The target was the gamma subunit of sarcosine oxidase from the SAR116 cluster.

Target sequence: MSYQTNIKKQGLSAIFDIKGNISAVSQRLSHLGLPMPTVANTASARDGQHLCWIGEEHWILLAPADQEEQLLDSLAPNDPAHDCRIVHVSDFYSLFTIIGKQADDIMAIASPLDTRPTKFADNAATYTEFFGIRGLVVRRSDGYIIAIERSYTDMITEYFDKVSTGKR

Starting minibinder sequence: MSEAAEELKELLEKIAREGKLEGLKEIDEEWARFVSASFEAALESLRSGEVSRILARRLLRKLKVKPIDDPDFERAKELLKKVIEENA

Here is the predicted structure of the unmutated complex.
């Protein structure tokens, strides 16, 4: 069996956990030029960045690794603010991409998420079950980005291997 | 890997083996958790033979947040700076 789908553990990304009042968060992030998502299953994307709504007053920002130092400076995640908390959490996550023709088939095995385009469009994002572990799922035009807690990396890799070889 | 990266790998392995990461919790428990995450990521990369400027910077940045009275951590910061510079 030959899959036309490429599953990779992604290299490094800059990842920030963002909590707070939407006005304060929007002000803190205004220089990024990303609209603030305010409803479930939505995200904004620009310049390789994904600002993902994952709950009430709670977002995750994914960004390319080469933007990390600039973002650390501009977002100032260790500065206290009464109504906005940003934490640099990159080292707590592992990222995977699922790209290709059979990406939806793999998602159907791994997650209860409804991936039909009318329900989960390009750059949509949600925090949901993936191989039994809660994680971030971001829709791309050619597949998905998956972020899960780093402690589950070996387990998730094993499940990917089983799905890719057709053994279950 | 460079000589500095190999020496860094061996030093981080020594720090971990001697339980010194757990000792950081006595300074600040939350900070120690973040140091440990960056430490493990950097060591994993070095063990695979990959030198990551980004992972080295993350660890160095966290190690500089609070003073640590231990020559192993001081030497680790020196080697991290050298690795970052070599991979600029």
């Amino acid at each position: 069996m030959s899959y036309q789908t490429n599953i990779k553990k992604q290299g490094l990304s800059a990842i920030f956990d963002i909590k707070g009042n939407i006005s304060a968060v929007s002000q803190r992030l205004s220089h990024l030029g990303l609209p603030m998502p305010t409803v479930a299953n939505t995200a904004s994307a620009r310049d390789g960045q994904h600002l993902c709504w994952i709950g009430e007053e709670h977002w995750i920002l994914l960004a390319p690794a080469d933007q990390e130092e600039q973002l650390l400076d501009s977002l100032a995640p260790n500065d206290p603010a009464h109504d906005c908390r940003i934490v640099h959490v990159s080292d707590f996550y592992s990222l995977f991409t699922i790209i290709g023709k059979q990406a939806d088939d793999i998602m159907a095995i791994a997650s209860p998420l409804d991936t039909r385009p009318t329900k989960f469009a390009d750059n949509a994002a949600t925090y949901t079950e993936f191989f039994g572990i809660r994680g971030l799922v971001v829709r791309r035009s050619d597949g998905y980005i998956i972020a899960i807690e780093r402690s589950y990396t070996d387990m998730i890799t094993e499940y990917f291997d089983k799905v890719s070889t057709g053994k279950r | 890997m460079s000589e500095a990266a190999e020496e860094l790998k061996e030093l981080l392995e020594k720090i971990a083996r001697e339980g010194k990461l757990e000792g950081l919790k006595e300074i600040d428990e939350e900070w120690a958790r973040f140091v440990s995450a960056s430490f493990e990521a950097a060591l994993e990369s070095l063990r695979s033979g990959e030198v990551s400027r980004i992972l080295a910077r993350r660890l160095l940045r966290k190690l500089k947040v609070k003073p640590i009275d231990d020559p192993d951590f001081e030497r680790a910061k020196e080697l991290l700076k050298k690795v970052i510079e070599e991979n600029a």

All structures were modelled, and each change's effect on binding was computed rather than measured.

## Mutant 1: Arg57

With lysine in place of Arg57, on binder helix 4, predicted affinity rose. Arginine had rested against the target's Glu69, whereas lysine only grazed it. That lighter contact did not explain the gain. This mutant became the incumbent, the design on which the next replacement was made and against which it was judged.

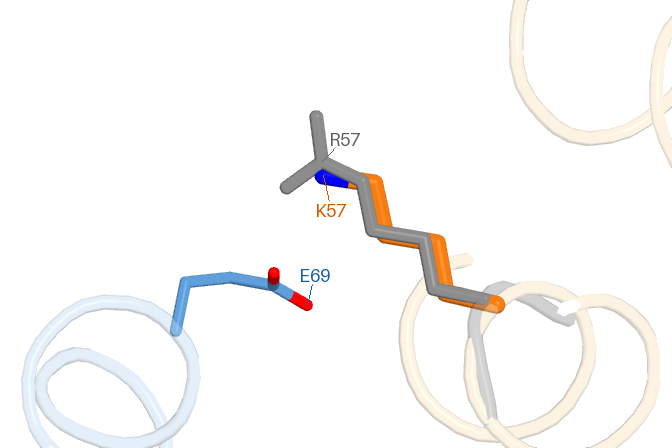
Lysine (orange) in place of the binder's Arg57 (gray), with target Glu69 (blue). Each close-up shows one of several predicted models, with close polar atoms joined by dashes; a bond that most other predictions lack is treated as absent in the text.

## Mutant 2: Leu55

Phenylalanine in place of Leu55, on helix 4, brought a large predicted loss and was discarded. Both side chains lay against target Leu12, and the mutant even added contacts, from binder Ile54 to target Ala65 and binder Lys57 to target Glu69. The rigid, bulkier ring may have fitted this spot less well.

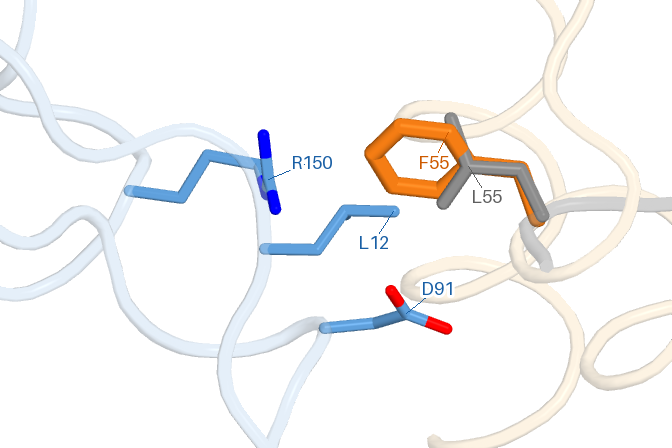
Phenylalanine in place of Leu55, with target Leu12, Asp91 and Arg150.

## Mutant 3: Glu44

Lysine in place of Glu44, on helix 3, ranked lower and was dropped. Glutamate had formed a salt bridge with target Arg150, while lysine, positive like the arginine, found no lasting partner. New bridges from binder Glu40 to Arg150 and binder Lys57 to target Glu69 apparently did not make up for the charge reversal.

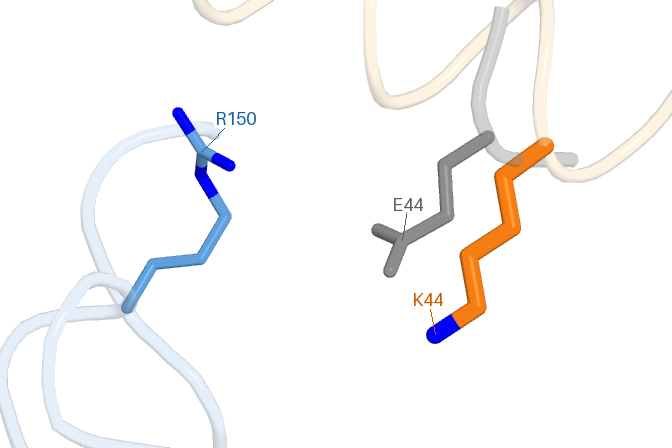
Lysine in place of Glu44, with target Arg150.

## Mutant 4: Leu55

Predicted affinity fell with asparagine in place of Leu55, so leucine stayed. The polar amide only brushed target Leu12 and Asp91, giving up leucine's hydrophobic packing. Together with the phenylalanine result, this suggested that the site needed a nonpolar side chain of moderate size.

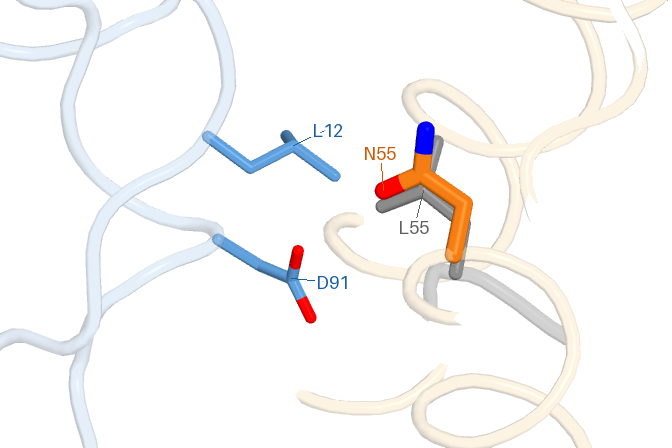
Asparagine in place of Leu55, with target Leu12 and Asp91.

## Mutant 5: Glu40

Asparagine in place of Glu40, on helix 3, left predicted affinity about level and was not kept. Either residue made only glancing contact with target Arg150, so the negative charge had probably contributed little.

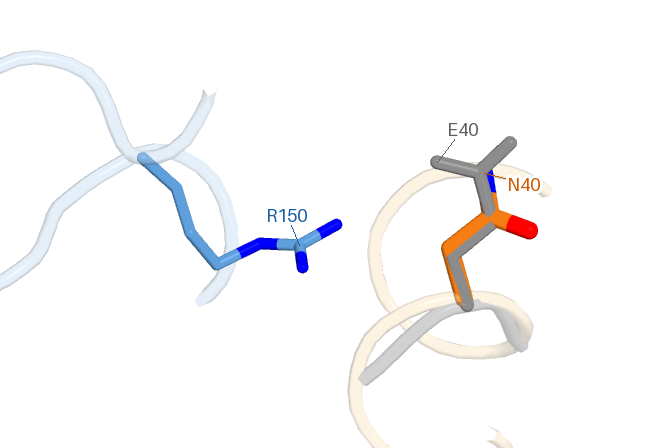
Asparagine in place of Glu40, with target Arg150.

## Mutant 6: Ser38

With glutamine in place of Ser38, on helix 3, predicted affinity decreased sharply, and the incumbent stood. Serine's hydroxyl had hydrogen-bonded to target Asp91. Glutamine pressed against that residue without the bond, and its longer side chain may have crowded the interface.

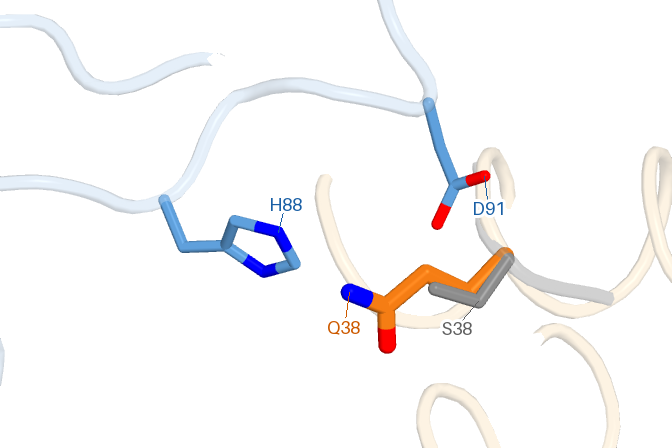
Glutamine in place of Ser38, with target His88 and Asp91.

## Mutant 7: Phe34

Leucine in place of Phe34, on helix 3, ranked about even with the incumbent and was not adopted. It covered the same hydrophobic target residues, Val87 and Phe92, suggesting that an aromatic ring was not essential. Elsewhere, binder Arg61 gained a salt bridge to target Asp73, and binder Lys62 a hydrogen bond to target His88.

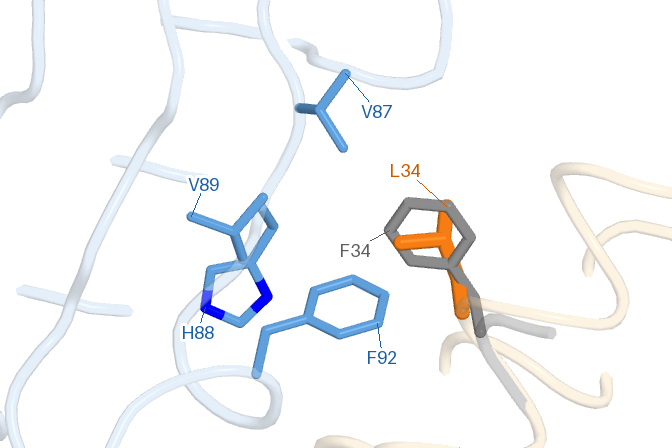
Leucine in place of Phe34, with target Val87, His88, Val89 and Phe92.

## Mutant 8: Phe34

Tyrosine in place of Phe34 gave a predicted loss and was set aside. The ring still met target Val87 and Phe92, and tyrosine added a hydrogen bond to target Arg85. In this pose, the bond perhaps failed to repay the cost of taking a hydroxyl out of water.

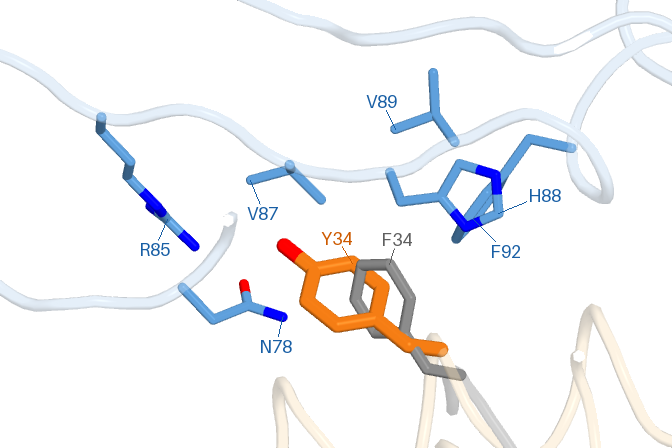
Tyrosine in place of Phe34, with target residues including Arg85, Val87 and Phe92.

## Mutant 9: Arg33

Predicted affinity decreased with phenylalanine in place of Arg33, on helix 3, and arginine was retained. The new ring settled against target Phe92, which arginine had hardly reached. The contacts therefore offered no explanation for the loss.

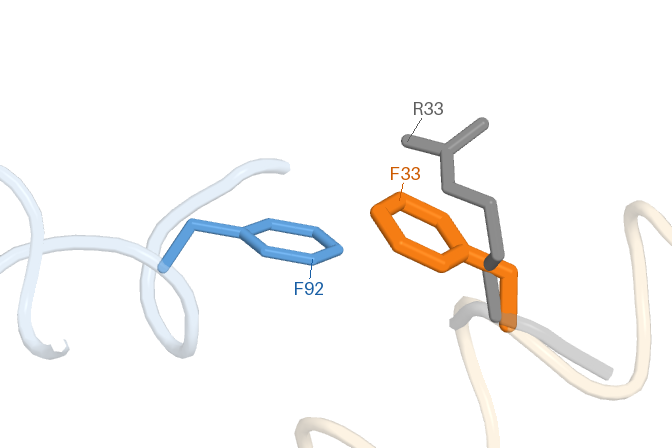
Phenylalanine in place of Arg33, with target Phe92.

## Mutant 10: Lys62

Asparagine in place of Lys62, on helix 4, produced a predicted gain and joined Lys57 in the incumbent. Lysine had skimmed target His88 and Asp91, while the shorter, neutral asparagine held no consistent contact. Binder Ile54 picked up target Ala65, and binder Ser38 lost its hydrogen bond to Asp91. These changes gave no clear reason for the improvement.

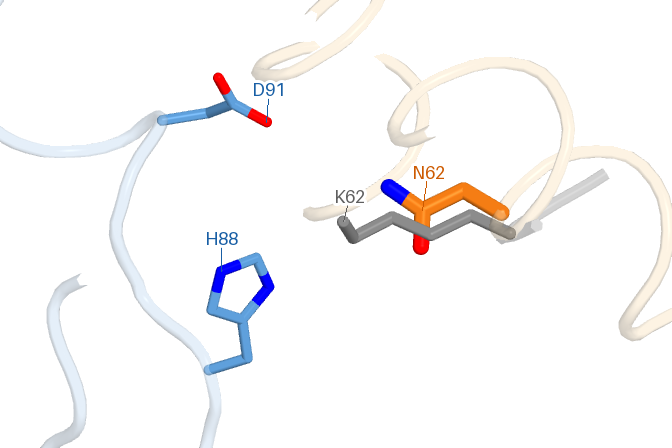
Asparagine in place of Lys62, with target His88 and Asp91.

## Mutant 11: Ser38

Threonine in place of Ser38 ranked lower than the new incumbent and was rejected. Serine now scarcely met target Asp91, whereas threonine both leaned on it and hydrogen-bonded to it. Since glutamine had also lost, small size seemed to matter more here than the hydrogen bond.

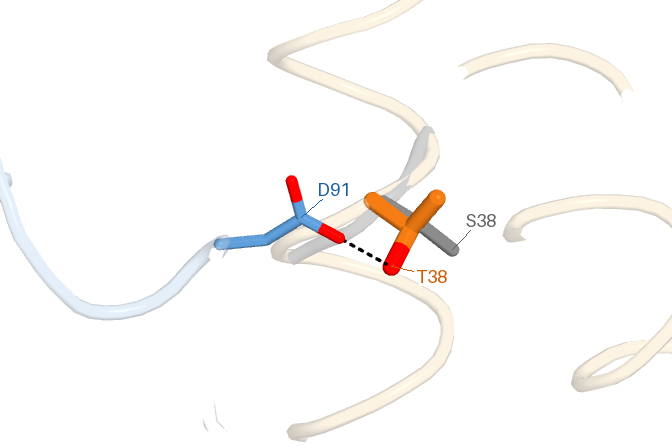
Threonine in place of Ser38, with target Asp91.

## Mutant 12: Arg61

With histidine in place of Arg61, on helix 4, predicted affinity increased, and the mutant became the incumbent. Arginine had formed a salt bridge with target Glu68. Histidine instead nestled against target Leu72 and Pro77 and hydrogen-bonded to the backbone of target Ile86. A compact ring with polar nitrogens plausibly suited this mix of nonpolar surface and exposed backbone.

The binder also shifted on the target, so the gain may not have been purely local. Binder Asp28 and Glu30 gained salt bridges to target Arg85 and Lys19, respectively, although Glu30 also approached the like-charged target Asp17. Binder Glu44 lost its bridge to target Arg150, and binder Ile54 left target Leu12 and Ala65.

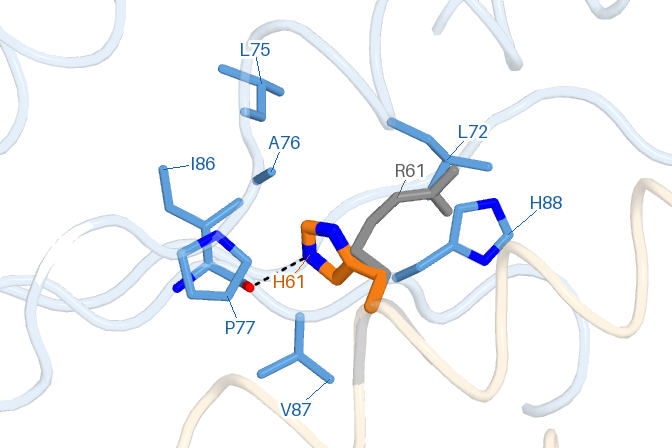
Histidine in place of Arg61, with the old binder laid onto the new pose and target residues including Leu72, Pro77 and Ile86.

## Mutant 13: Pro67

Glutamine in place of Pro67, in a binder loop, made little difference to predicted affinity and was not carried forward. Proline had sat against target Pro80, and glutamine made no stable contact, so that packing appeared dispensable.

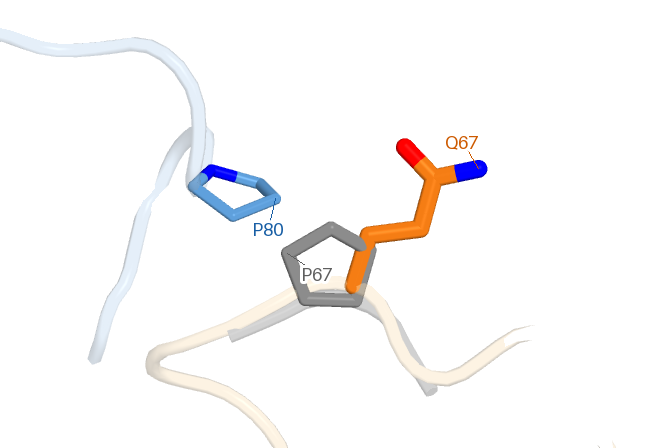
Glutamine in place of Pro67, with target Pro80.

## Mutant 14: Ala88

Predicted affinity held roughly steady with glutamine in place of Ala88, the binder's C-terminal residue. Neither side chain engaged the target in any lasting way, consistent with the neutral result. Alanine stayed.

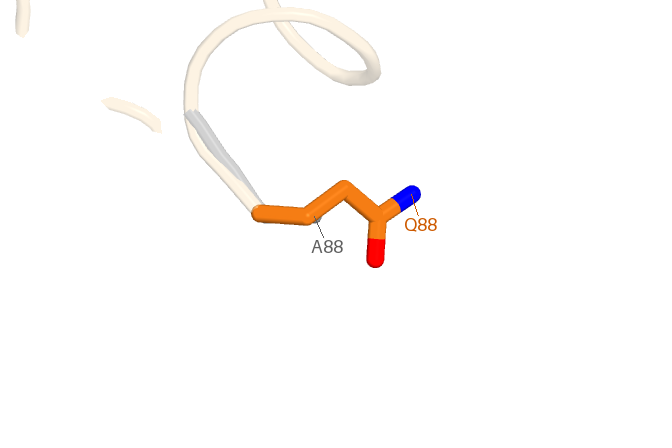
Glutamine in place of Ala88, with no target residue near enough to draw.

## Mutant 15: Ile54

Methionine in place of Ile54, on helix 4, ranked about the same and was not kept. Both lay along target Glu68 and Glu69, suggesting that either nonpolar shape could cover the glutamates' carbon stems. Binder Pro67 lost contact with target Pro80.

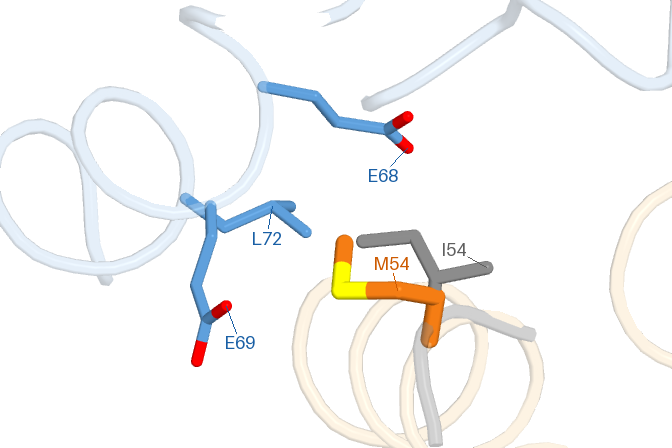
Methionine in place of Ile54, with target Glu68, Glu69 and Leu72.

## Mutant 16: Phe34

Tyrosine in place of Phe34, now tried in the shifted pose, left predicted affinity essentially unchanged. Both rings contacted target Asp17, Val87, Val89 and Phe92, and tyrosine added a hydrogen bond to Asp17. The different partner may explain why a previously costly replacement was now tolerated. Phenylalanine remained.

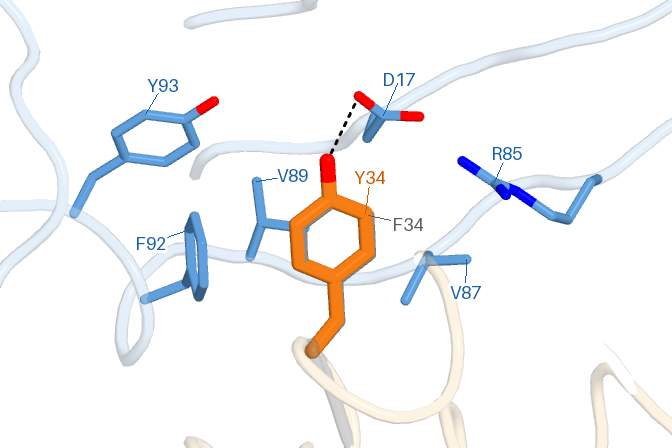
Tyrosine in place of Phe34, with target residues including Asp17, Val87, Val89 and Phe92.

## Mutant 17: Arg53

Serine in place of Arg53, on helix 4, brought no clear predicted gain or loss, and the incumbent stood. Arginine's salt bridge to target Glu69 disappeared, as did binder Lys57's packing against Glu69 and its bridge to target Asp73. These charge pairs may have been worth little, as is common where water competes for them.

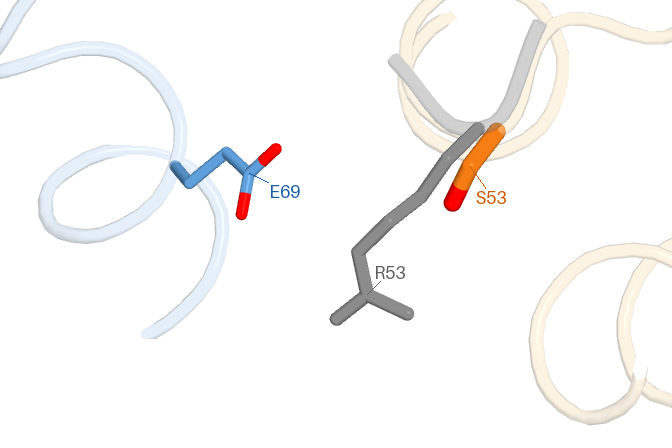
Serine in place of Arg53, with target Glu69.

## Mutant 18: Arg33

With tyrosine in place of Arg33, predicted affinity stayed about the same, and the replacement was not adopted. Arginine had rested on target Phe92 and formed a salt bridge with target Glu149, whereas tyrosine merely grazed Phe92. The contacts did not explain why this was tolerated when phenylalanine, in the earlier pose, was not.

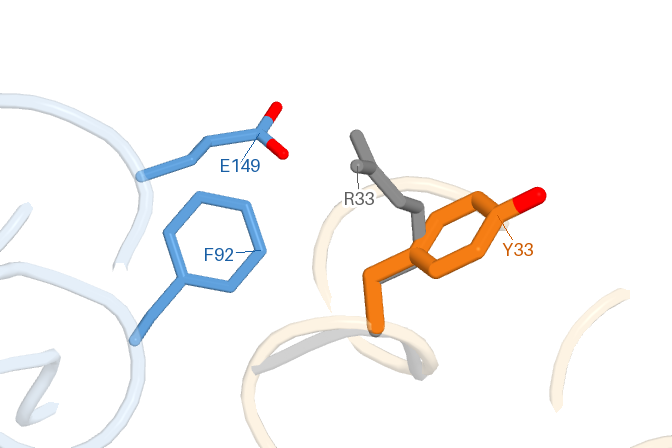
Tyrosine in place of Arg33, with target Phe92 and Glu149.

## The final design

The best design was mutant 12, carrying lysine in place of Arg57, histidine in place of Arg61 and asparagine in place of Lys62. It ranked far higher than the starting binder, and its interface was predicted with confidence.

Final sequence: MSEAAEELKELLEKIAREGKLEGLKEIDEEWARFVSASFEAALESLRSGEVSRILAKRLLHNLKVKPIDDPDFERAKELLKKVIEENA

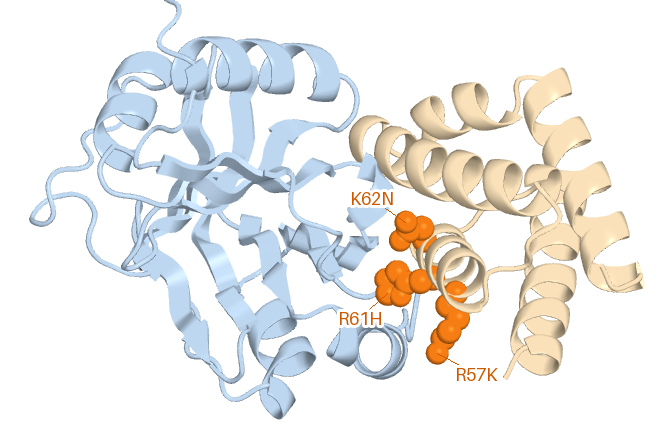
The final complex, with the target pale blue, the binder pale orange and the side chains that differ from the start as orange spheres.

## What the predictions favored

The predictions favored a binder that covered the target's Val87 to Phe92 stretch with helices 3 and 4. On helix 3, binder Trp31, Phe34, Ala37 and Ala41 supplied packing. Position 34 suited a hydrophobic side chain: leucine matched phenylalanine in the earlier pose, and tyrosine's extra hydrogen bond gave no advantage in either pose.

On helix 4, the preferred residues were lysine at 57, beside target Glu69 and Asp73, histidine at 61, against target Leu72 and Pro77, and asparagine at 62. In the final model, His61 and Asn62 hydrogen-bonded to the target backbone at Ile86 and His88, respectively, suggesting that compact polar side chains suited this strand. Binder Arg58 paired with target Glu68 and Asp91, and binder Asp28 and Glu30 with target Arg85, though none of these three was varied. The side-chain contacts of binder Arg53 and Pro67 appeared expendable.

The predictions disfavored enlarging binder Ser38, putting phenylalanine or asparagine at 55, reversing the charge at 44, and putting phenylalanine at 33. All of these were tested before the pose shifted, so they may not hold equally afterward. An added contact alone was a poor guide to predicted affinity, and all three retained replacements exchanged a long, basic side chain on helix 4 for a smaller one.